A nanobody against a Rap1a immunity protein domain

The target is a Rap1a immunity protein domain-containing protein from Kineobactrum sediminis.

Target sequence: MRAILLSLLLVTGHVSASEAITVKELLVQMDEHVQSGGSVDRYVWYMSGVMAATNGDVWCPVPDYDANATIAKVYKSMSDSHAIYDYPAIHAILVGLEGLFPCE

Starting nanobody, numbered sequentially along the chain: QVQLQESGGGLVQAGGSLRLSCAASGRTFSILSMGWFRKAPGKEREFVAAIYGSNDEIYYADSVKGRFAFSRDNAKNTVYLQMNSLKPEDTAVYYCVALGPLVSDDKTVVFYDYWGQGTQVTVSS

Structure prediction before any mutation:
Amino acid sequence: MRAILLSLLLVTGHVSASEAITVKELLVQMDEHVQSGGSVDRYVWYMSGVMAATNGDVWCPVPDYDANATIAKVYKSMSDSHAIYDYPAIHAILVGLEGLFPCE
Amino acid sequence: QVQLQESGGGLVQAGGSLRLSCAASGRTFSILSMGWFRKAPGKEREFVAAIYGSNDEIYYADSVKGRFAFSRDNAKNTVYLQMNSLKPEDTAVYYCVALGPLVSDDKTVVFYDYWGQGTQVTVSS
Repeated sequence: MRAILLSLLLVTGHVSASEAITVKELLVQMDEHVQSGGSVDRYVWYMSGVMAATNGDVWCPVPDYDANATIAKVYKSMSDSHAIYDYPAIHAILVGLEGLFPCE
Repeated sequence: QVQLQESGGGLVQAGGSLRLSCAASGRTFSILSMGWFRKAPGKEREFVAAIYGSNDEIYYADSVKGRFAFSRDNAKNTVYLQMNSLKPEDTAVYYCVALGPLVSDDKTVVFYDYWGQGTQVTVSS
């Protein structure tokens, strides 16, 4: 988990190593990155890292799950959920992942 | 539904300690994240600390790291926030929060949160 937090901070490039990024900050940074000519690959890389680091511990997908569809669903769910915008992004991401693929 | 009940707030001198408790009831501990936010007059609400899921990874805001300790007792459906080395800037209403998903049959995730009524913490200088 510590590496996930460092990766989030490093991927954003605009948040100090000592601060947690909120859902709103993540969504705004992604929108600004895309509008400046960047691709969504940075978000996909970040999400893939979180998913790999927590698979089997926090959420339990089947081996052949659709990773890209999962990434897109979690992002859309966060974007649509204004009430959670001031929560740490990592909490919302993990809640969304476990919601889609609960461990029993 | 989830109901959250905080206790343990109060008045304390700077440098002192308090321990907050939050008991969850109703549809308990199917909630995937529990934690604490605080709201001071004239400021936006601020994340303090939370635990995610069944792992023991605890996340703290930098302003409280090293001073506050979060813990959970799953047998009692209760989370705790031990607050040490309190400063006047820690004065706020502290809210217990829980965050959970609702997943429909088409695998649409909707986030919802539950908030306690809040407990006042006042740190005098």

All structures here are models, and all effects on binding are computed from them rather than measured.

The first mutant changes the binder's alanine 50 to glutamate and leucine 99 to phenylalanine. Ala50, in CDR2, grazes the target's His91, while Leu99, in CDR3, rests on its Tyr87 and Val95. Predicted binding is much weaker. No reliable pose emerges; either larger side chain may crowd the interface.

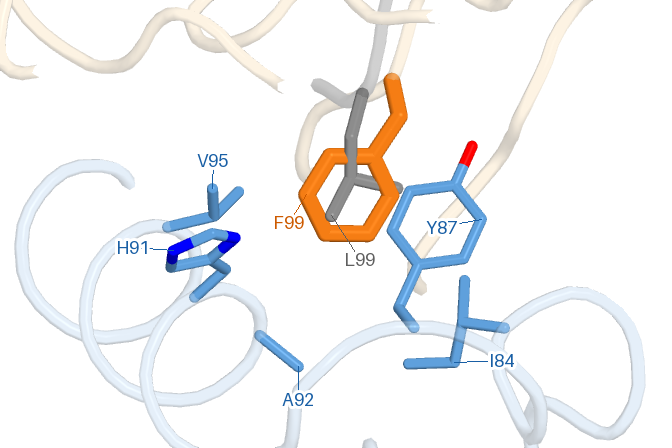
Leucine 99 to phenylalanine near target Tyr87 and Val95, with the old side chain gray, the new one orange and target residues blue. Dashes in these pictures mark polar contacts in a single prediction; the description keeps to bonds found in a majority of the models.

Again from the starting design, tyrosine 52 is changed to arginine. This CDR2 ring lies against the target's Val58, Leu94 and Val95, with hydrogen bonds to Glu98 and the backbone of Leu94 and Val95. Predicted affinity is lower. The binder adopts a different pose, with arginine forming a salt bridge to the target's Asp86, which suggests that the charge suits the original, largely nonpolar site poorly.

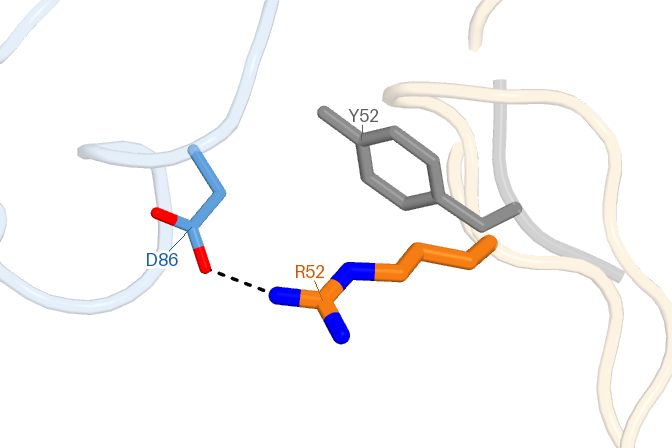
Tyrosine 52 to arginine by target Asp86, with the old binder laid onto the new pose.

Another mutant combines tyrosine 52 to leucine with leucine 99 to tryptophan, altering two residues that meet the target's Val95. It underperforms badly in silico and has no dependable pose. Lost hydrogen bonds at 52 or excess bulk at 99 could be responsible.

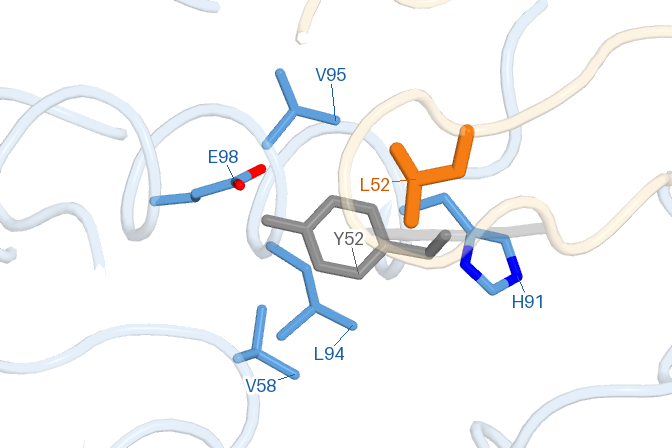
Tyrosine 52 to leucine beside target Val58, Leu94, Val95 and Glu98.

Next comes phenylalanine 111 to tyrosine, in CDR3. The phenylalanine sits in a pocket lined by the target's Ser77, Met78, Ser81, Ile84, Ala92, Val95 and Gly96. Predicted binding is improved, and the swap is kept. Tyrosine preserves that packing and adds a hydrogen bond to the backbone of Ala92. A hydroxyl is costly to bury without a partner, and finding one probably explains the gain.

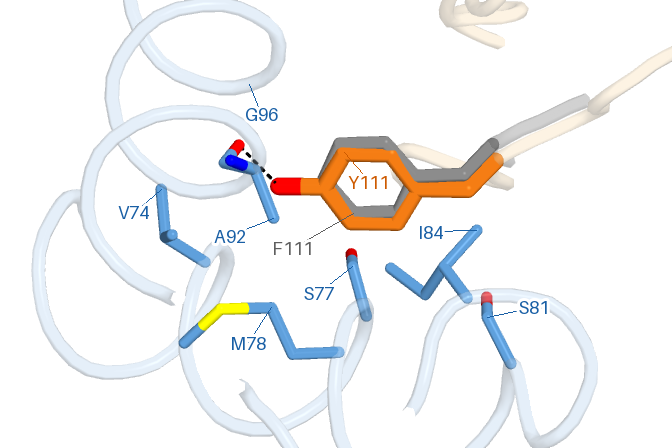
Phenylalanine 111 to tyrosine among target Ser77, Met78, Ile84 and Ala92.

In the best design so far, the binder's Tyr52 rests on the target's Val95. Changing tyrosine 52 to aspartate greatly reduces predicted binding. The model settles on no trustworthy pose, plausibly because a short, charged side chain is a poor cover for nonpolar surface.

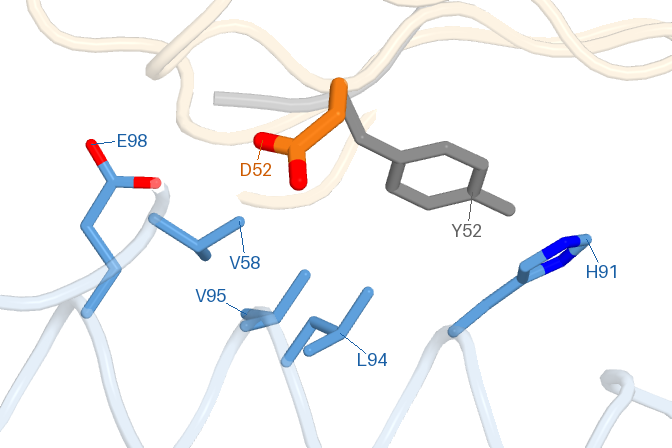
Tyrosine 52 to aspartate near target Leu94, Val95 and Glu98, with the mutant laid onto the earlier pose.

Proline 101 to lysine replaces a CDR3 residue that contacts the target's Val95 and Gly99. Predicted affinity is far lower, with no convincing pose. A long, charged chain may fit badly where a compact one lies close to the target's helix.

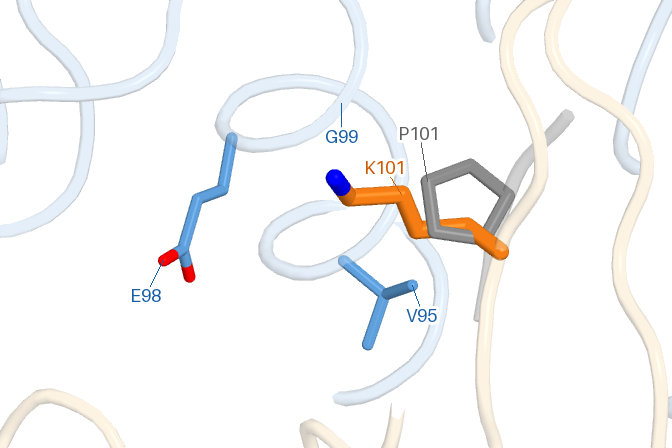
Proline 101 to lysine beside target Val95, Glu98 and Gly99.

Tyrosine 52 to glutamine and tyrosine 59 to threonine remove CDR2 rings that touch the target's Val95 and His91, respectively. The mutant strongly underperforms in silico. Its pose is uncertain, and losing both broad packing surfaces may be too much.

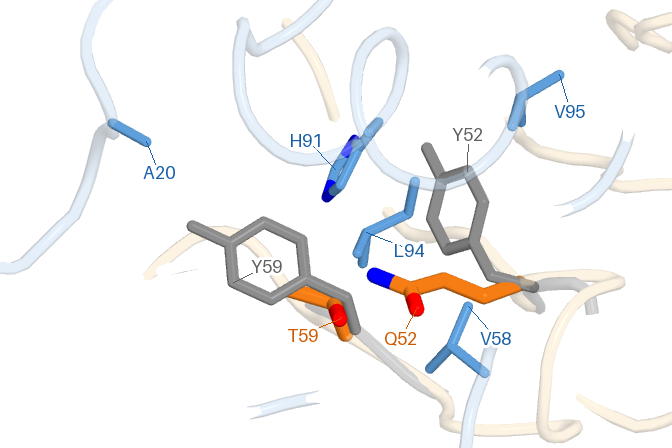
Tyrosine 52 to glutamine and tyrosine 59 to threonine near target His91 and Val95, with the mutant laid onto the earlier pose.

Three swaps come together: leucine 32 to glycine, serine 54 to lysine and glutamate 57 to leucine. Leu32, in CDR1, contacts the target's Val95 and Glu98; in CDR2, Ser54 skims Glu98 and Glu57 has no consistent partner. Predicted binding is stronger, and all three are carried forward. Gly32 only brushes its old neighbors, Lys54 makes no lasting contact, Leu57 lightly meets the target's Val58 and Leu94, and the binder's Phe37 leaves the target's Asp86. These contacts do not explain the gain.

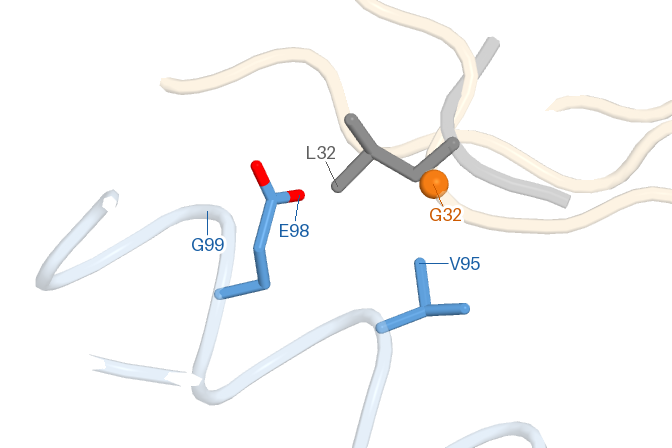
Leucine 32 to glycine beside target Val95 and Glu98.

In CDR3, lysine 107 to glycine is paired with aspartate 113 to methionine. Lys107 hardly reaches the target's Lys73 and Leu100, while Asp113 packs against and hydrogen-bonds to its Tyr87. The mutant outperforms the best design so far in silico and replaces it. Gly107 stays peripheral, and Met113 lies on the target's Ile84 and Tyr87. The binder's Ser33 gains packing and a hydrogen bond with Tyr87, and its Phe37 regains Asp86, though its Arg45 loses a salt bridge there. Better nonpolar packing or less repulsion from Lys73 could each contribute.

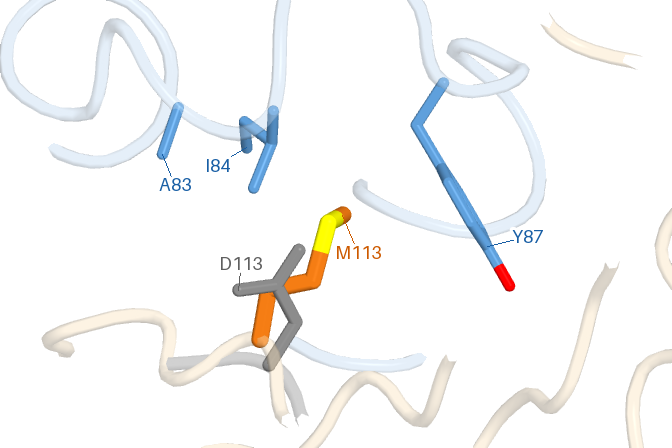
Aspartate 113 to methionine beside target Ile84 and Tyr87.

Serine 33 to asparagine is tried with tyrosine 52 to leucine. The binder's Ser33 hydrogen-bonds to the target's Tyr87 and His91, and its Tyr52 covers Val58, His91, Leu94 and Val95, bonding to Glu98 and the Leu94 backbone. Predicted binding is reduced. Asn33 turns to the target's Val95 and Glu98, while Leu52 keeps most of the packing but neither bond. Losing the serine's bonds is a plausible cause, though it is not isolated.

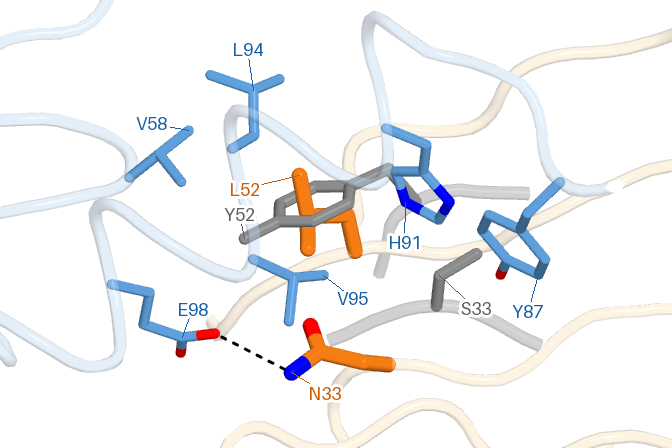
Serine 33 to asparagine and tyrosine 52 to leucine near target Tyr87, His91, Val95 and Glu98.

The next mutant has proline 101 to alanine and valine 109 to proline. Pro101 touches the target's Val95 and Gly99; Val109 touches its Ser77 and Leu100, with a backbone hydrogen bond to Ser77. Predicted affinity is higher, so both swaps stay. Ala101 retains Val95, and Pro109 keeps the valine's contacts while adding the target's Lys73 and Val74. The binder's Gly107 backbone and Thr108 also engage Lys73, suggesting that moving the proline seats CDR3 more closely.

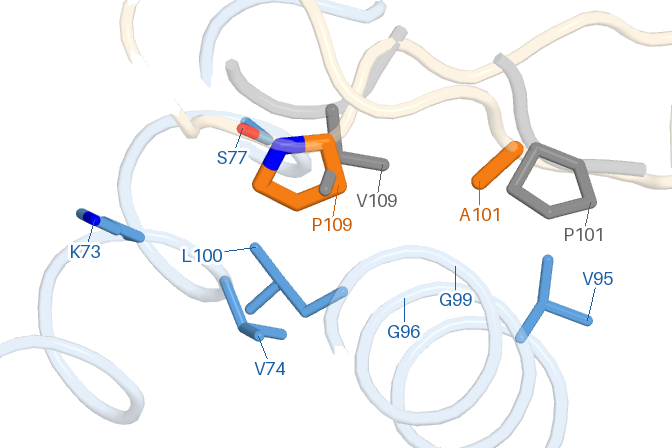
Proline 101 to alanine and valine 109 to proline along target Lys73, Ser77, Val95 and Leu100.

Alanine 101 to tryptophan and glycine 107 to glutamine enlarge residues that, respectively, touch the target's Val95 and bond through the backbone to its Lys73. Predicted binding is weaker. Trp101 reaches the target's Gly99, but the bond from 107 disappears, and the binder's Thr108 and Pro109 let go of Lys73. Either larger residue may unseat the loop.

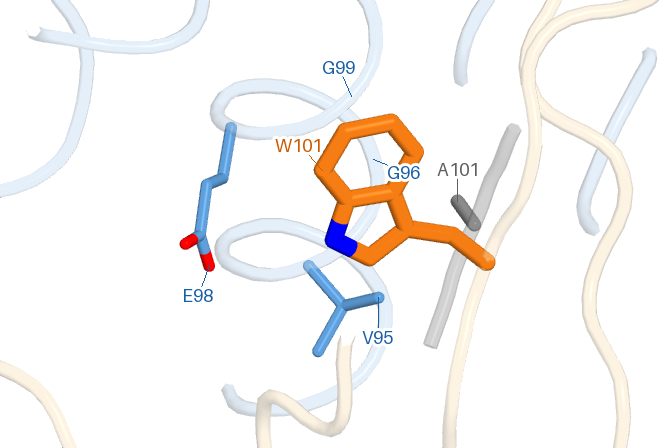
Alanine 101 to tryptophan beside target Val95 and Gly99.

Serine 30 to arginine accompanies leucine 99 to alanine. Ser30, in CDR1, is just within reach of the target's Glu98, and Leu99 contacts its Tyr87, Ala92 and Val95. Predicted binding is essentially unchanged, and neither swap is adopted. Arg30 lies against the target's Glu98 and Pro102, while Ala99 keeps only Tyr87, so a gain may offset a loss.

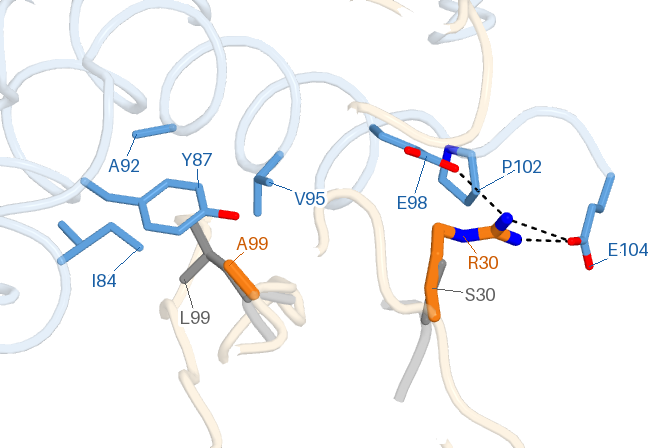
Serine 30 to arginine and leucine 99 to alanine near target Tyr87, Val95, Glu98 and Pro102.

Leucine 57 to asparagine comes with valine 97 to phenylalanine. Leu57 by now rests on the target's Ile90, its backbone bonded to His91, and Val97, in CDR3, grazes the target's Tyr87. Predicted affinity is much lower. Asn57 holds no stable contact, and although Phe97 meets Tyr87, the binder's Ser33 and Ala50 lose their packing on that ring. Ser33 also loses its bond to His91. New polar contacts at the edges apparently cannot repay this disturbance of the center.

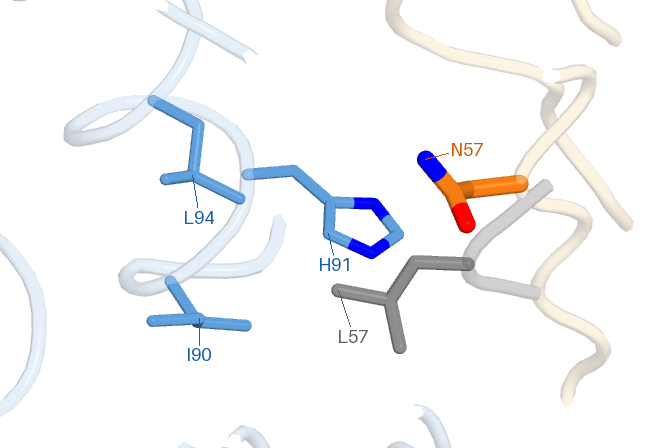
Leucine 57 to asparagine beside target Ile90 and His91.

Tyrosine 52 to leucine is now combined with tyrosine 111 to aspartate. The first ring covers the target's patch around Leu94, and the second fills its pocket by Met78 and Ala92. Predicted binding is sharply reduced. Leu52 still packs, but Asp111 touches only the target's Ile84. Vacating a largely nonpolar pocket and placing a charge there is probably the main cost.

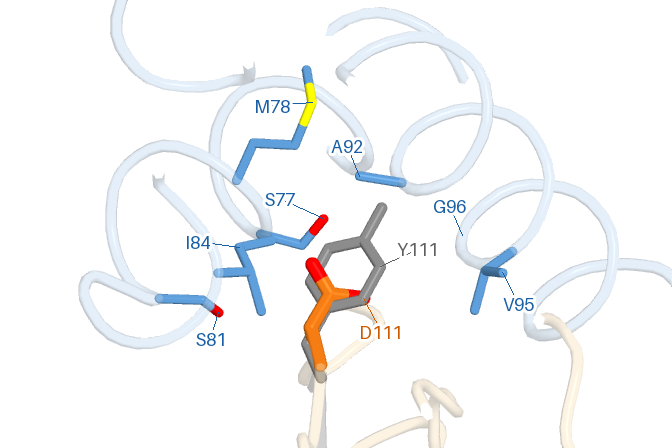
Tyrosine 111 to aspartate at the pocket of target Met78, Ile84, Ala92 and Val95.

Tyrosine 52 to glycine removes the ring over the target's Leu94 and its bond to Glu98, while glycine 100 to aspartate alters a CDR3 residue that skims the target's Val95. Predicted affinity is about the same, and the best design so far stands. Gly52 and Asp100 make only faint contact, leaving the result unexplained. The ring may matter less in this background, or the aspartate may compensate.

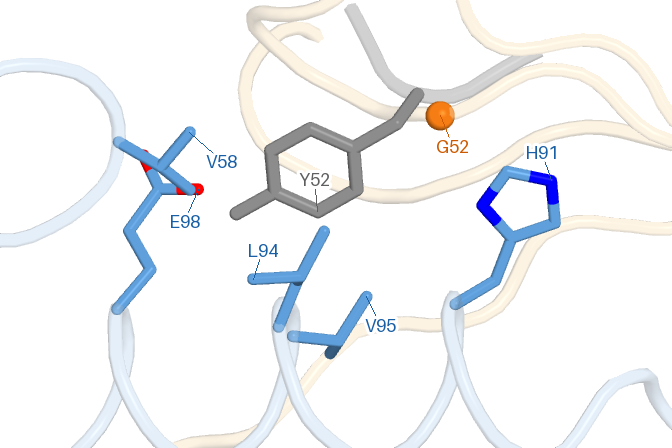
Tyrosine 52 to glycine near target Val58, His91, Leu94 and Glu98.

Tyrosine 52 to leucine returns alongside leucine 57 to phenylalanine, whose old residues touch the target around Leu94 and at Ile90, respectively. The mutant performs comparably in silico and is not retained. Phe57 keeps the backbone bond to the target's His91 and packs against its Met1, Ile90 and His91. That may balance the tyrosine's lost bonds and a lost salt bridge from the binder's Lys54 to the target's Glu98.

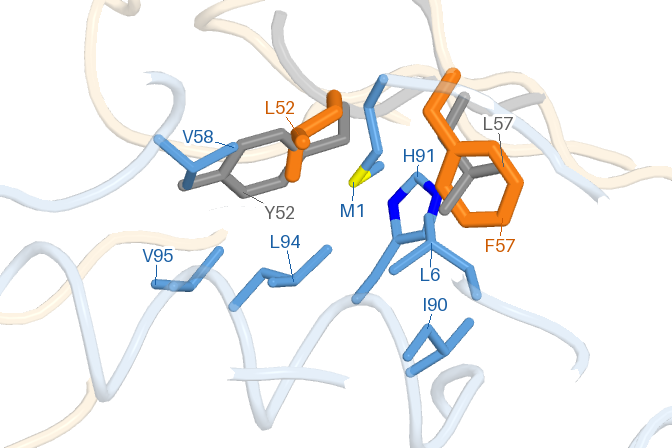
Tyrosine 52 to leucine and leucine 57 to phenylalanine near target Met1, Ile90, His91 and Leu94.

In CDR1, glycine 32 to proline joins serine 33 to tyrosine. Gly32 brushes the target's Val95 and Glu98, and Ser33 bonds to its Tyr87 and His91. Predicted binding is far weaker. Pro32 contacts Glu98, and Tyr33 packs against Tyr87, His91 and Val95 without either hydrogen bond. A stiffer backbone or a bulky ring may displace neighbors, since the binder's Phe37, Ala50 and Lys54 all lose contacts.

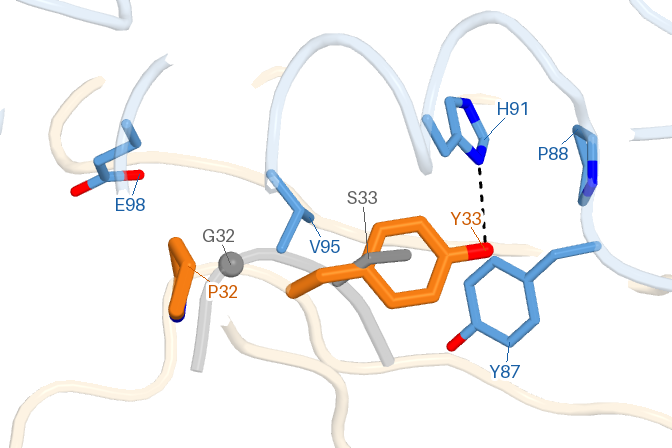
Glycine 32 to proline and serine 33 to tyrosine near target Tyr87, His91, Val95 and Glu98.

Asparagine 55 to leucine is paired with glycine 100 to glutamate. Asn55, in CDR2, lightly touches the target's Asp57, Val58 and Leu94, and Gly100 its Val95. Predicted binding is improved, and both swaps are kept. Leu55 settles on Val58, while Glu100 remains marginal and the binder's Tyr52 loses its bond to the Leu94 backbone. The added nonpolar contact may help, but neither swap is tested alone.

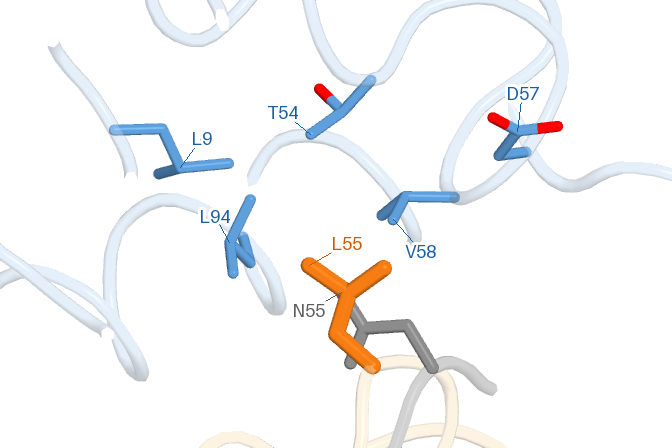
Asparagine 55 to leucine beside target Asp57, Val58 and Leu94.

This mutant is the best design overall, with a confidently modelled interface and much stronger predicted binding than the start.

Its sequence is: QVQLQESGGGLVQAGGSLRLSCAASGRTFSIGSMGWFRKAPGKEREFVAAIYGKLDLIYYADSVKGRFAFSRDNAKNTVYLQMNSLKPEDTAVYYCVALEALVSDDGTPVYYMYWGQGTQVTVSS

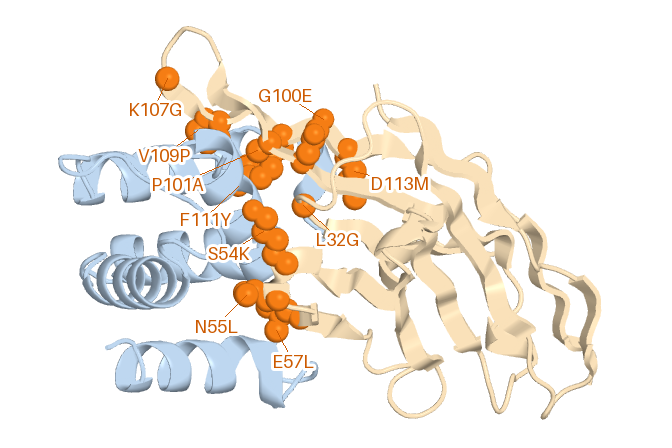
The whole final complex, with the target pale blue, the binder pale orange and side chains that differ from the start as orange spheres.

The predictions favor a binder that covers the target's surface from Tyr87 to Glu98 and fills the pocket by Met78 and Ala92. That pocket prefers tyrosine to phenylalanine at binder position 111, the only improvement traced to a single swap. From combined swaps, the models favor serine at 33 bonding to the target's Tyr87 and His91, nonpolar side chains at 55, 57 and 113 against its Val58, Ile90 and Tyr87, and glycine at 107 with proline at 109 beside its Lys73 and Ser77. Small residues suit binder positions 32 and 101. Tyrosine serves well at 52, although later designs can do without it when other swaps accompany its loss.

The predictions disfavor charge at binder positions 52, 101 and 111, and mutants that add bulk at 33, 97, 99 or 101 all fare worse, though each carries a second swap. Extra contacts appear to help only when the central packing and hydrogen bonds largely survive.